# Reshaping a nanobody against bacterial cytidine deaminase

A phenylalanine sits on a loop of bacterial cytidine deaminase, offering a flat, hydrophobic ring to any protein that approaches. Here the enzyme is the target, and the binder is a nanobody modelled against that ring and its surroundings. All effects on binding described here, like the structures themselves, are computer predictions rather than bench measurements.

The target sequence: MNTAQLISEARQAQSKAYAPYSNFQVGAALLTASGKIYQGANIENSSFGLTVCAERNAVFKAVYDGERDLAAIAVCSSGSGYVYPCGACLQVLAEFSPQIRVIISNENDDFREYELKELLPQIFSL

The starting nanobody: QVQLQESGGGLVQAGGSLRLSCAASGTLFSSIAMGWYRQAPGKQREWVAGIASTGGTEYADFVKGRFTISRDNAKNTVFLQMNSLKPEDTAVYYCNRFYPGYHYDGDPWGKGTQVTVSS

Modelled complex:
């Protein structure tokens, strides 16, 4: 599984988003160490704090399946630019695989790749 | 591309009130969530309040009960009514599109509007 393929999986997941309050659809694709792929999309709530991000939806499915060693996650959105996971999603990823590669893509499937630890300062700057 | 113009800031005594406005253009305003953010000198920009396309609102704990976010979709405008102002509220205030659960770098920021609360 290469980066382009994982982004494509995230893009497929994006179409399943439930985002009536922001109209911002996010898709994620999680690759486990065993080579399995889990998709997720954001599911908004009218109380914004109850929104579950695409990454957490993907991770929760993988963990329920017994997959706890996470290799990479790709995230894309309905916007033209790059979407960055929030602190809650990063903390959930770190619980299982603090070395996970985080890939974010723009509308043209250009991408940026981070180690999880690089994004912790990005969270605090929000 | 969305363009944003914040206004309504100024100098006010503690306990006073201000109403900020944010005029938006170049977007489908009625279909997106909007938020207010602030940045005090030497600090990171922080979220203050958000309003859904459907009108539901949410507030940061430090302003809950004192500030009210609202929107006028006919005028493509978001407002922040700020009551019971404290010196700690001194900051440049910005509006922007709000993305629940995410940080998104695809939208430019306006110049903001300065709010200064004197003791």
């Amino acid at each position: 599984m290469n980066t382009a393929q994982l982004i494509s999986e995230a893009r497929q997941a994006q179409s399943k988003a439930y985002a009536p309050y922001s109209n911002f659809q996010v898709g994620a694709a999680l690759l486990t160490a065993s080579g399995k792929i889990y998709q997720g999309a954001n599911i908004e709530n009218s109380s914004f704090g109850l929104t579950v991000c695409a990454e957490r939806n993907a991770v929760f499915k993988a963990v329920y399946d017994g997959e706890r060693d996470l290799a990479a996650i790709a995230v894309c959105s309905s916007g033209s630019g790059y979407v960055y996971p929030c602190g809650a999603c990063l903390q959930v990823l770190a619980e299982f695989s603090p070395q996970i590669r985080v890939i974010i893509s723009n509308e043209n499937d250009d991408f940026r790749e981070y180690e999880l630890k690089e994004l912790l300062p990005q969270i605090f700057s929000l | 591309q969305v363009q944003l113009q914040e206004s309504g800031g100024g100098l006010v005594q503690a306990g006073g009130s201000l109403r900020l406005s944010c005029a938006a253009s170049g977007t489908l305003f009625s279909s997106i969530a909007m938020g207010w953010y602030r940045q005090a000198p030497g600090k990171q920009r922080e979220w203050v309040a958000g309003i859904a396309s459907t009108g539901g609102t949410e507030y940061a704990d430090f302003v809950k009960g004192r500030f009210t976010i609202s929107r006028d979709n006919a005028k493509n405008t978001v407002f922040l009514q700020m009551n019971s102002l404290k010196p700690e509220d001194t900051a440049v205030y910005y509006c922007n599109r709000f993305y629940p659960g995410y940080h998104y770098d695809g939208d430019p920021w306006g110049k903001g509007t300065q709010v200064t609360v004197s003791s």

Numbering runs sequentially along each chain, with no antibody scheme applied. Of the nanobody's three binding loops, CDR1 starts beside target Ser22 and CDR2 against target Tyr21 and Phe48, while CDR3 reaches from Phe48 to target Glu55 and Tyr82. A script picks the swaps, and each mutant is built on and compared with the template, the best design so far.

## S31Y + G101L

S31Y + G101L ranks about level with the template. In CDR1, Ser31 only grazes target Ser22 and Asn23, whereas Tyr31 hydrogen bonds to Asn23 through its own backbone. In CDR3, Leu101 rests on target Thr51, where glycine merely brushes target Cys86. Binder Tyr102 loses target Pro85, however, and the template stays.

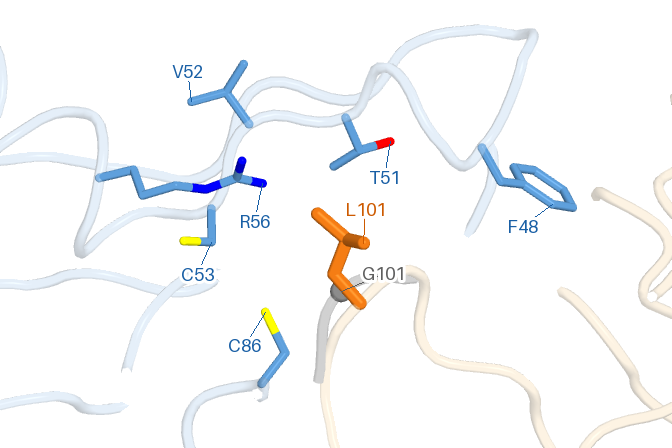
G101L near target Thr51 and Cys86, with the old residue in gray, the new one in orange and the target's residues in blue. Each close-up shows one of several predicted models, with close polar atoms joined by dashes; the text follows the consensus of the predictions, so the two can differ.

## Y102H + D105A

Y102H + D105A is predicted to impair binding. In CDR3, Tyr102 nestles among target Val26, Cys53, Val83 and Pro85 and hydrogen bonds to Glu55 and the Ala54 backbone. The shorter histidine retains only Cys53. Alanine at binder position 105 gives up aspartate's salt bridge to target Arg112 and its hold on target Tyr82 and Tyr84. Either loss could explain the result.

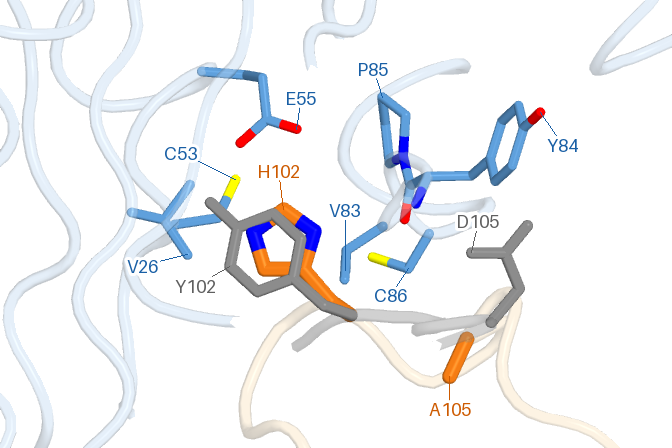
Y102H + D105A, shown with target Cys53, Glu55 and Tyr84.

## A33P + G101T

A33P + G101T underperforms in silico. Pro33 in CDR1 touches target Ser22 as alanine does, and Thr101 gains target Thr51. But in CDR2, Ala52 leaves target Tyr21, and Ser53 loses hydrogen bonds to the target backbone at Pro20 and Tyr21. A rigid proline may disturb the neighboring loop, though threonine could share the blame.

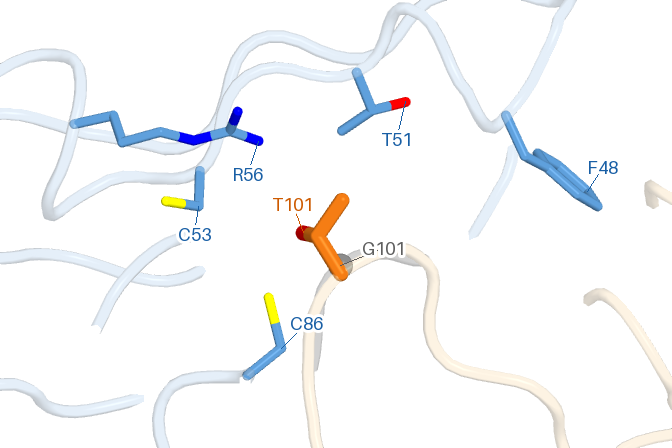
G101T beside target Thr51, Cys53 and Cys86.

## S31L + R97S

With S31L + R97S, predicted affinity decreases. Leu31 makes the same backbone bond to target Asn23 that tyrosine does. In CDR3, the long Arg97 donates hydrogen bonds to the backbone of target Ser22 and Asn23, while serine makes no lasting contact, probably for lack of reach. Binder Pro100 also slips off Ser22.

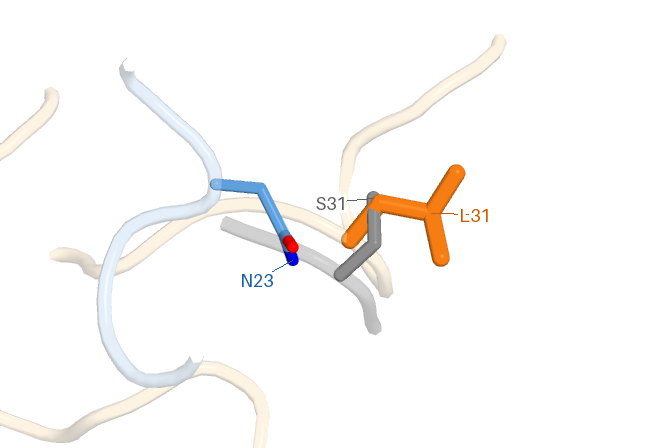
S31L next to target Asn23.

## E58D + F98L

E58D + F98L leaves predicted binding essentially unchanged. Binder positions 58 in CDR2 and 98 in CDR3 lean on target Phe48 before and after, suggesting that 98 needs no aromatic ring. Asp58 adds a hydrogen bond to the Phe48 backbone, while binder Thr54 loses target Tyr21. The starting design remains the template.

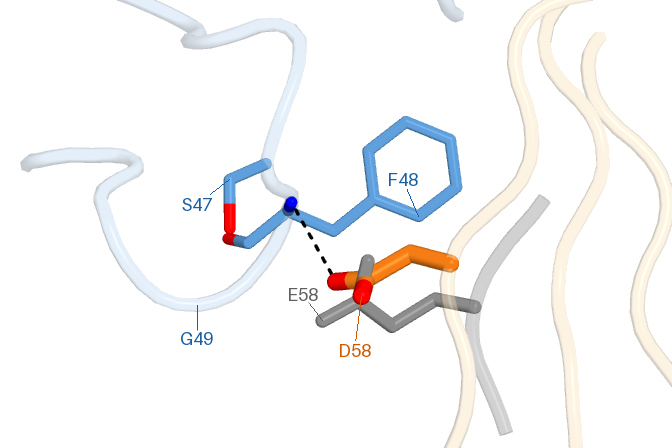
E58D with target Ser47, Phe48 and Gly49.

## T54N + Y104V

T54N + Y104V ranks better and becomes the template. Asn54 in CDR2 keeps threonine's contact with target Tyr21. In CDR3, Val104 still lies against target Phe24, Gly81 and Val83, but gives up tyrosine's wider footprint and hydrogen bonds to the Ser80 and Gly81 backbone. Elsewhere, binder Ala33 gains target Phe48, and binder His103 settles against target Tyr84. Perhaps a compact side chain lets the loop sit better, though neither swap is tested alone.

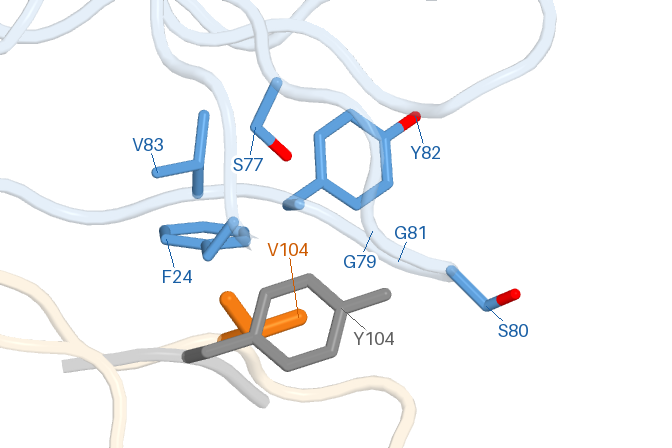
Y104V among target Phe24, Ser80, Gly81 and Val83.

## F98M + D105E

F98M + D105E brings no clear predicted change, so the template holds. Met98 takes over phenylalanine's hydrophobic contact with target Phe48. Glu105 preserves the salt bridge to target Arg112 and the backbone pairing with target Tyr82, although aspartate's packing against Tyr82 and Tyr84 is gone.

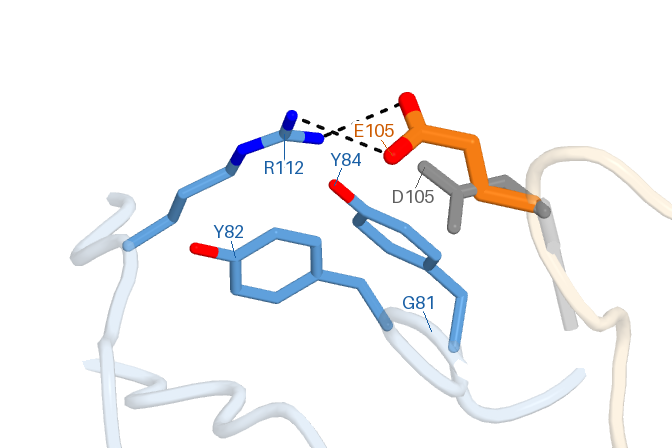
D105E near target Tyr82, Tyr84 and Arg112.

## F98Y + Y102I

F98Y + Y102I produces a large predicted loss. The nanobody can no longer be placed reliably, so there are no new contacts to interpret. Isoleucine lacks the hydroxyl that binder Tyr102 offers target Glu55, and Tyr98 adds a polar group to a ring that faces target Phe48 in the template. Either could be costly.

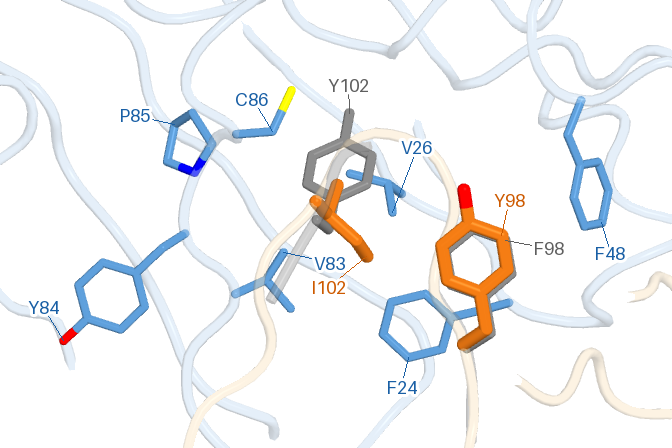
F98Y + Y102I, shown with target Phe24, Val26, Phe48 and Val83.

## F98Y + D105P

F98Y + D105P ranks far worse, and its position on the target is too uncertain to read. Proline has neither a charge for target Arg112 nor a backbone NH to offer target Tyr82, both partners of binder Asp105. Yet F98Y appears in both unplaceable mutants, so it remains a suspect too.

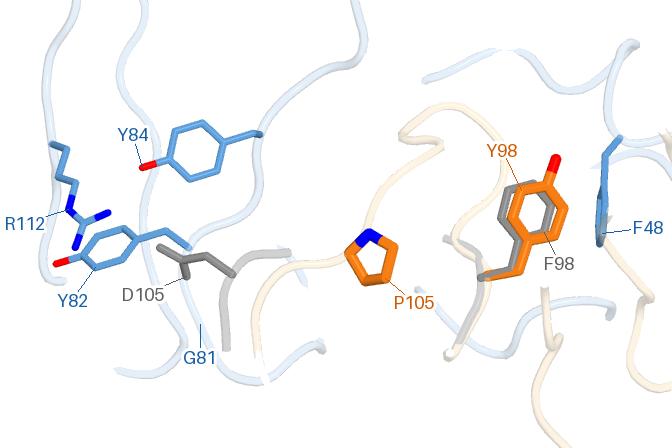
F98Y + D105P laid onto the template's pose, with target Phe48, Tyr82 and Arg112.

## R97Y + V104I

The result for R97Y + V104I is a predicted loss. Ile104 touches target Phe24, Gly81 and Val83 just as valine does. Tyr97 finds no stable partner in place of arginine's bonds to the target backbone at Ser22 and Asn23. That echoes R97S and makes position 97 the likelier cause.

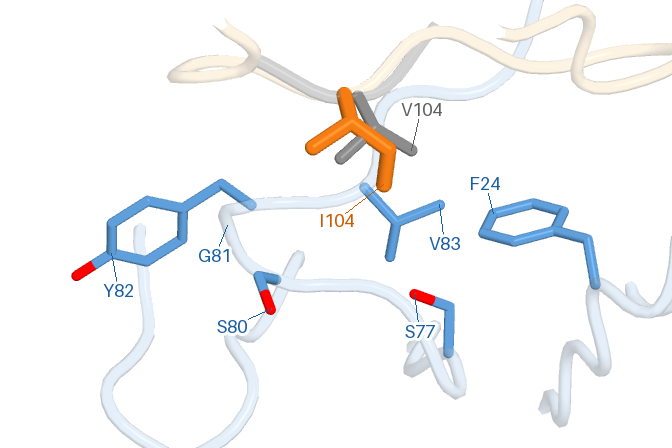
V104I beside target Phe24, Gly81 and Val83.

## I32V + Y102R

Predicted affinity decreases sharply with I32V + Y102R. In CDR1, either residue at position 32 only skims target Tyr21, Ser22 and Asn23. Arg102 forms a salt bridge with target Glu55 and a bond to the Tyr84 backbone, but loses tyrosine's contacts with target Phe24, Cys53, Ala54 and Pro85. A matching charge seems a poor substitute for a ring that fills this largely nonpolar pocket.

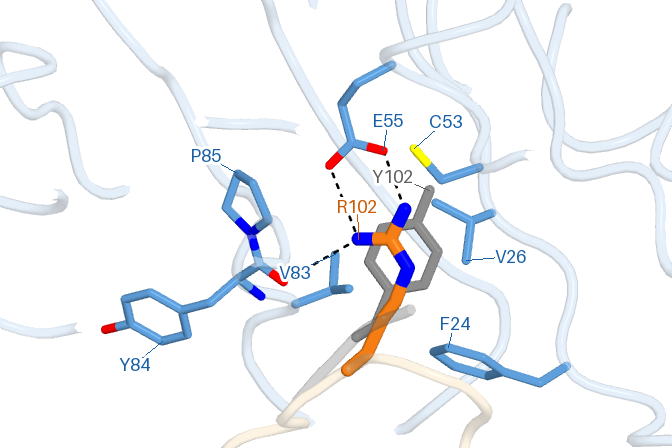
Y102R among target Val26, Cys53, Glu55 and Val83.

## A33S + I51Y

A33S + I51Y underperforms in silico by a wide margin. Ser33 keeps target Ser22 but loses target Phe48. In CDR2, Ile51 scarcely reaches Phe48, and Tyr51 has no steady target contact. Hydrogen bonds come and go elsewhere, leaving the size of the drop unexplained. The bulky tyrosine might strain the nanobody's own fold.

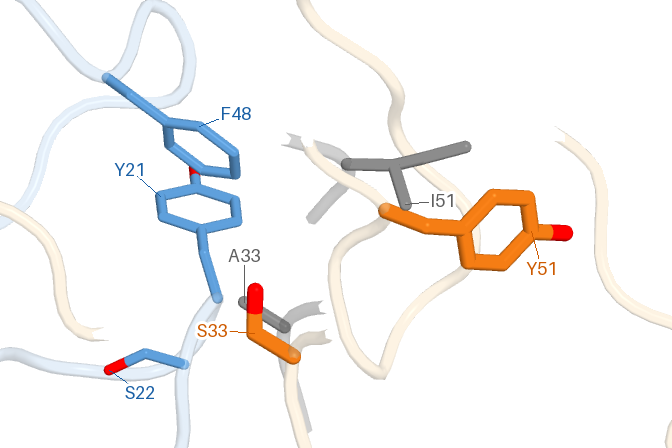
A33S + I51Y with target Tyr21, Ser22 and Phe48.

## I32F + D105Y

I32F + D105Y is predicted to impair binding severely. Phe32, like isoleucine, stays at the fringe of the interface. Tyr105 lies against target Tyr84 but forfeits the Arg112 salt bridge and the backbone pairing with Tyr82. Binder Ala33 and Pro100 also lose target Phe48. Removing the acid may unsettle CDR3 more than the scattered new contacts can offset.

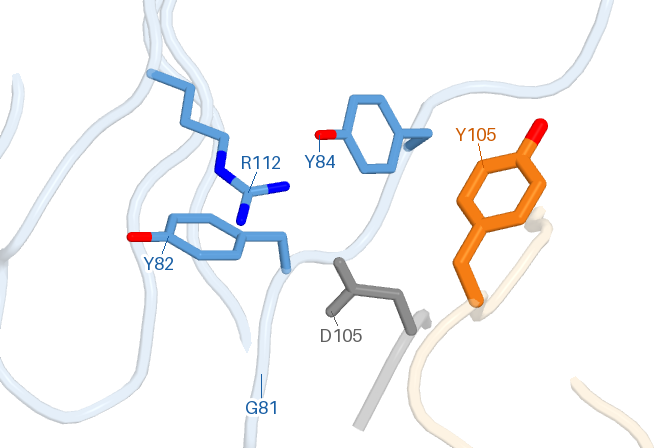
D105Y near target Tyr82, Tyr84 and Arg112.

## E58D + P100F

E58D + P100F outperforms the template in silico and replaces it. In CDR3, Pro100 touches target Ser22 and Phe48; the larger Phe100 keeps both and extends to target Tyr21, Glu44 and Thr51. Asp58 bonds to the target backbone at Phe48 instead of Gly49. Binder Ser31 gains a backbone bond to target Asn23, while binder Arg97 loses its bonds to that loop. Since E58D + F98L is neutral, the new ring plausibly drives the gain, though it is never isolated.

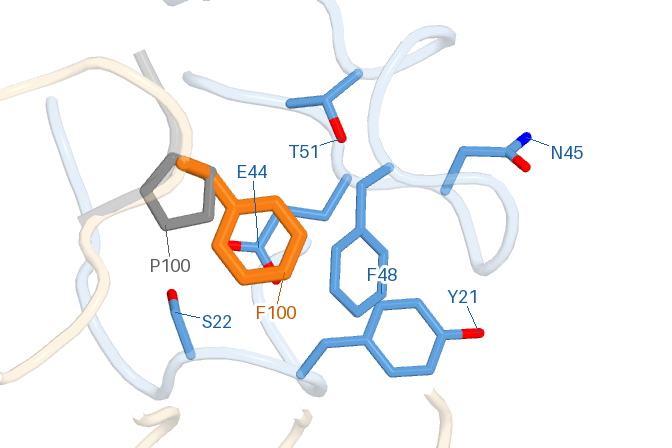
P100F among target Tyr21, Glu44, Phe48 and Thr51.

## G56V + D105E

With G56V + D105E, predicted affinity increases, and both swaps enter the template. Gly56 in CDR2 hardly meets target Phe48, whereas valine's branched side chain presses on target Tyr21, Ser46 and Phe48. Glu105 again sheds some packing but retains its bonds to target Tyr82 and Arg112. The neutral F98M + D105E result hints that valine's added hydrophobic surface matters more.

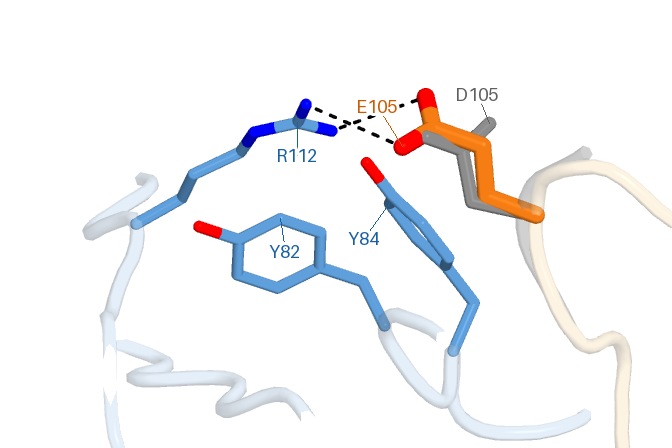
D105E alongside target Tyr82, Tyr84 and Arg112.

## Y99G + E105V

Y99G + E105V ranks far worse. Glycine removes the CDR3 ring that Tyr99 lays against target Phe24, and probably loosens the loop. Val105 touches target Tyr84 but loses glutamate's links to Arg112 and Tyr82. Contacts with target Pro20, Ser22 and Phe48 also fall away, suggesting that the disturbance spreads beyond CDR3.

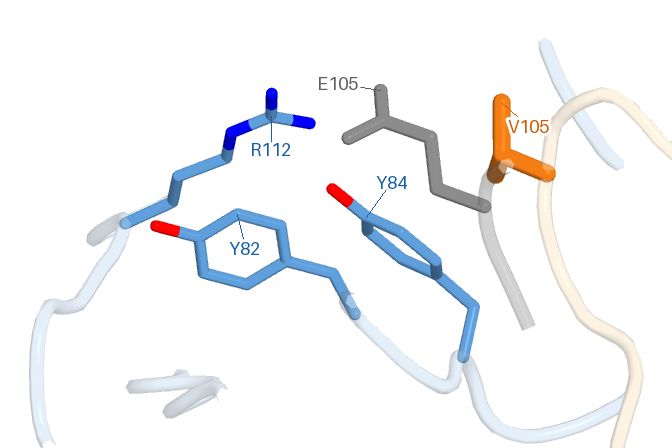
E105V with target Tyr82, Tyr84 and Arg112.

## S31T + F98M

S31T + F98M roughly ties with the template and is not carried forward. Thr31 keeps serine's backbone bond to target Asn23, which needs no particular side chain. Met98 again stands in for phenylalanine against target Phe48, although the binder's framework Trp47 loses touch with that ring.

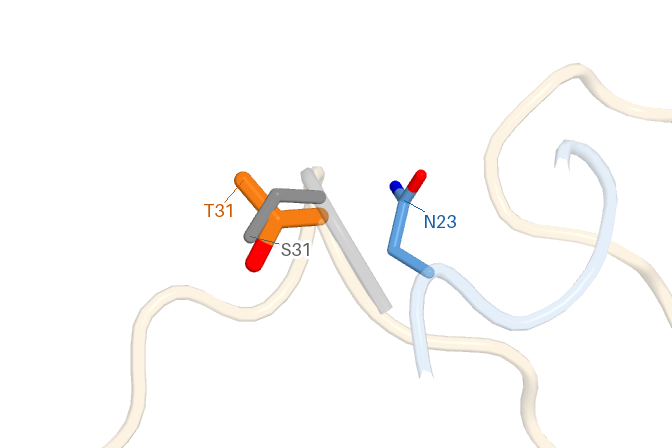
S31T beside target Asn23.

## T54N + G56V + E58D + P100F + Y104V + D105E

The best design overall carries these six swaps. It ranks far better than the starting nanobody, and its interface is predicted with confidence.

Its sequence: QVQLQESGGGLVQAGGSLRLSCAASGTLFSSIAMGWYRQAPGKQREWVAGIASNGVTDYADFVKGRFTISRDNAKNTVFLQMNSLKPEDTAVYYCNRFYFGYHVEGDPWGKGTQVTVSS

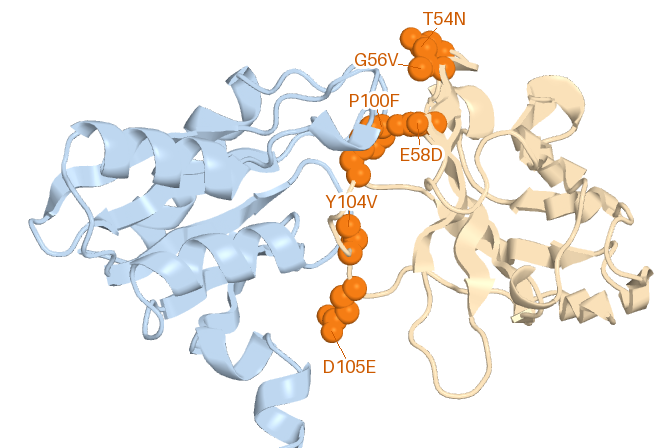
The whole final complex, with the target in pale blue, the binder in pale orange and side chains that differ from the start as orange spheres.

## What this target wants from a binder

The predictions favor hydrophobic cover around target Phe48 and Tyr21, with phenylalanine at binder position 100, valine at 56 and a nonpolar residue at 98, where leucine and methionine also appear tolerated. Binder Ser53 and Asp58 add hydrogen bonds to the target backbone nearby.

Along CDR3, they favor tyrosine at 102, whose ring fills a pocket while its hydroxyl can reach target Glu55, and aspartate or glutamate at 105, facing target Arg112. Binder Tyr99 and a compact Val104 cover target Phe24, while the backbone at 103 and 105 pairs with target Tyr84 and Tyr82.

Every mutant that replaces Tyr102, removes the acid at 105, or changes Ala33 or Arg97 ranks worse, although Arg97 no longer bonds to the target in the final design. Tyrosine at binder position 51 or 98 and glycine at 99 also look worth avoiding. Because the swaps come in pairs, each of these preferences remains an inference.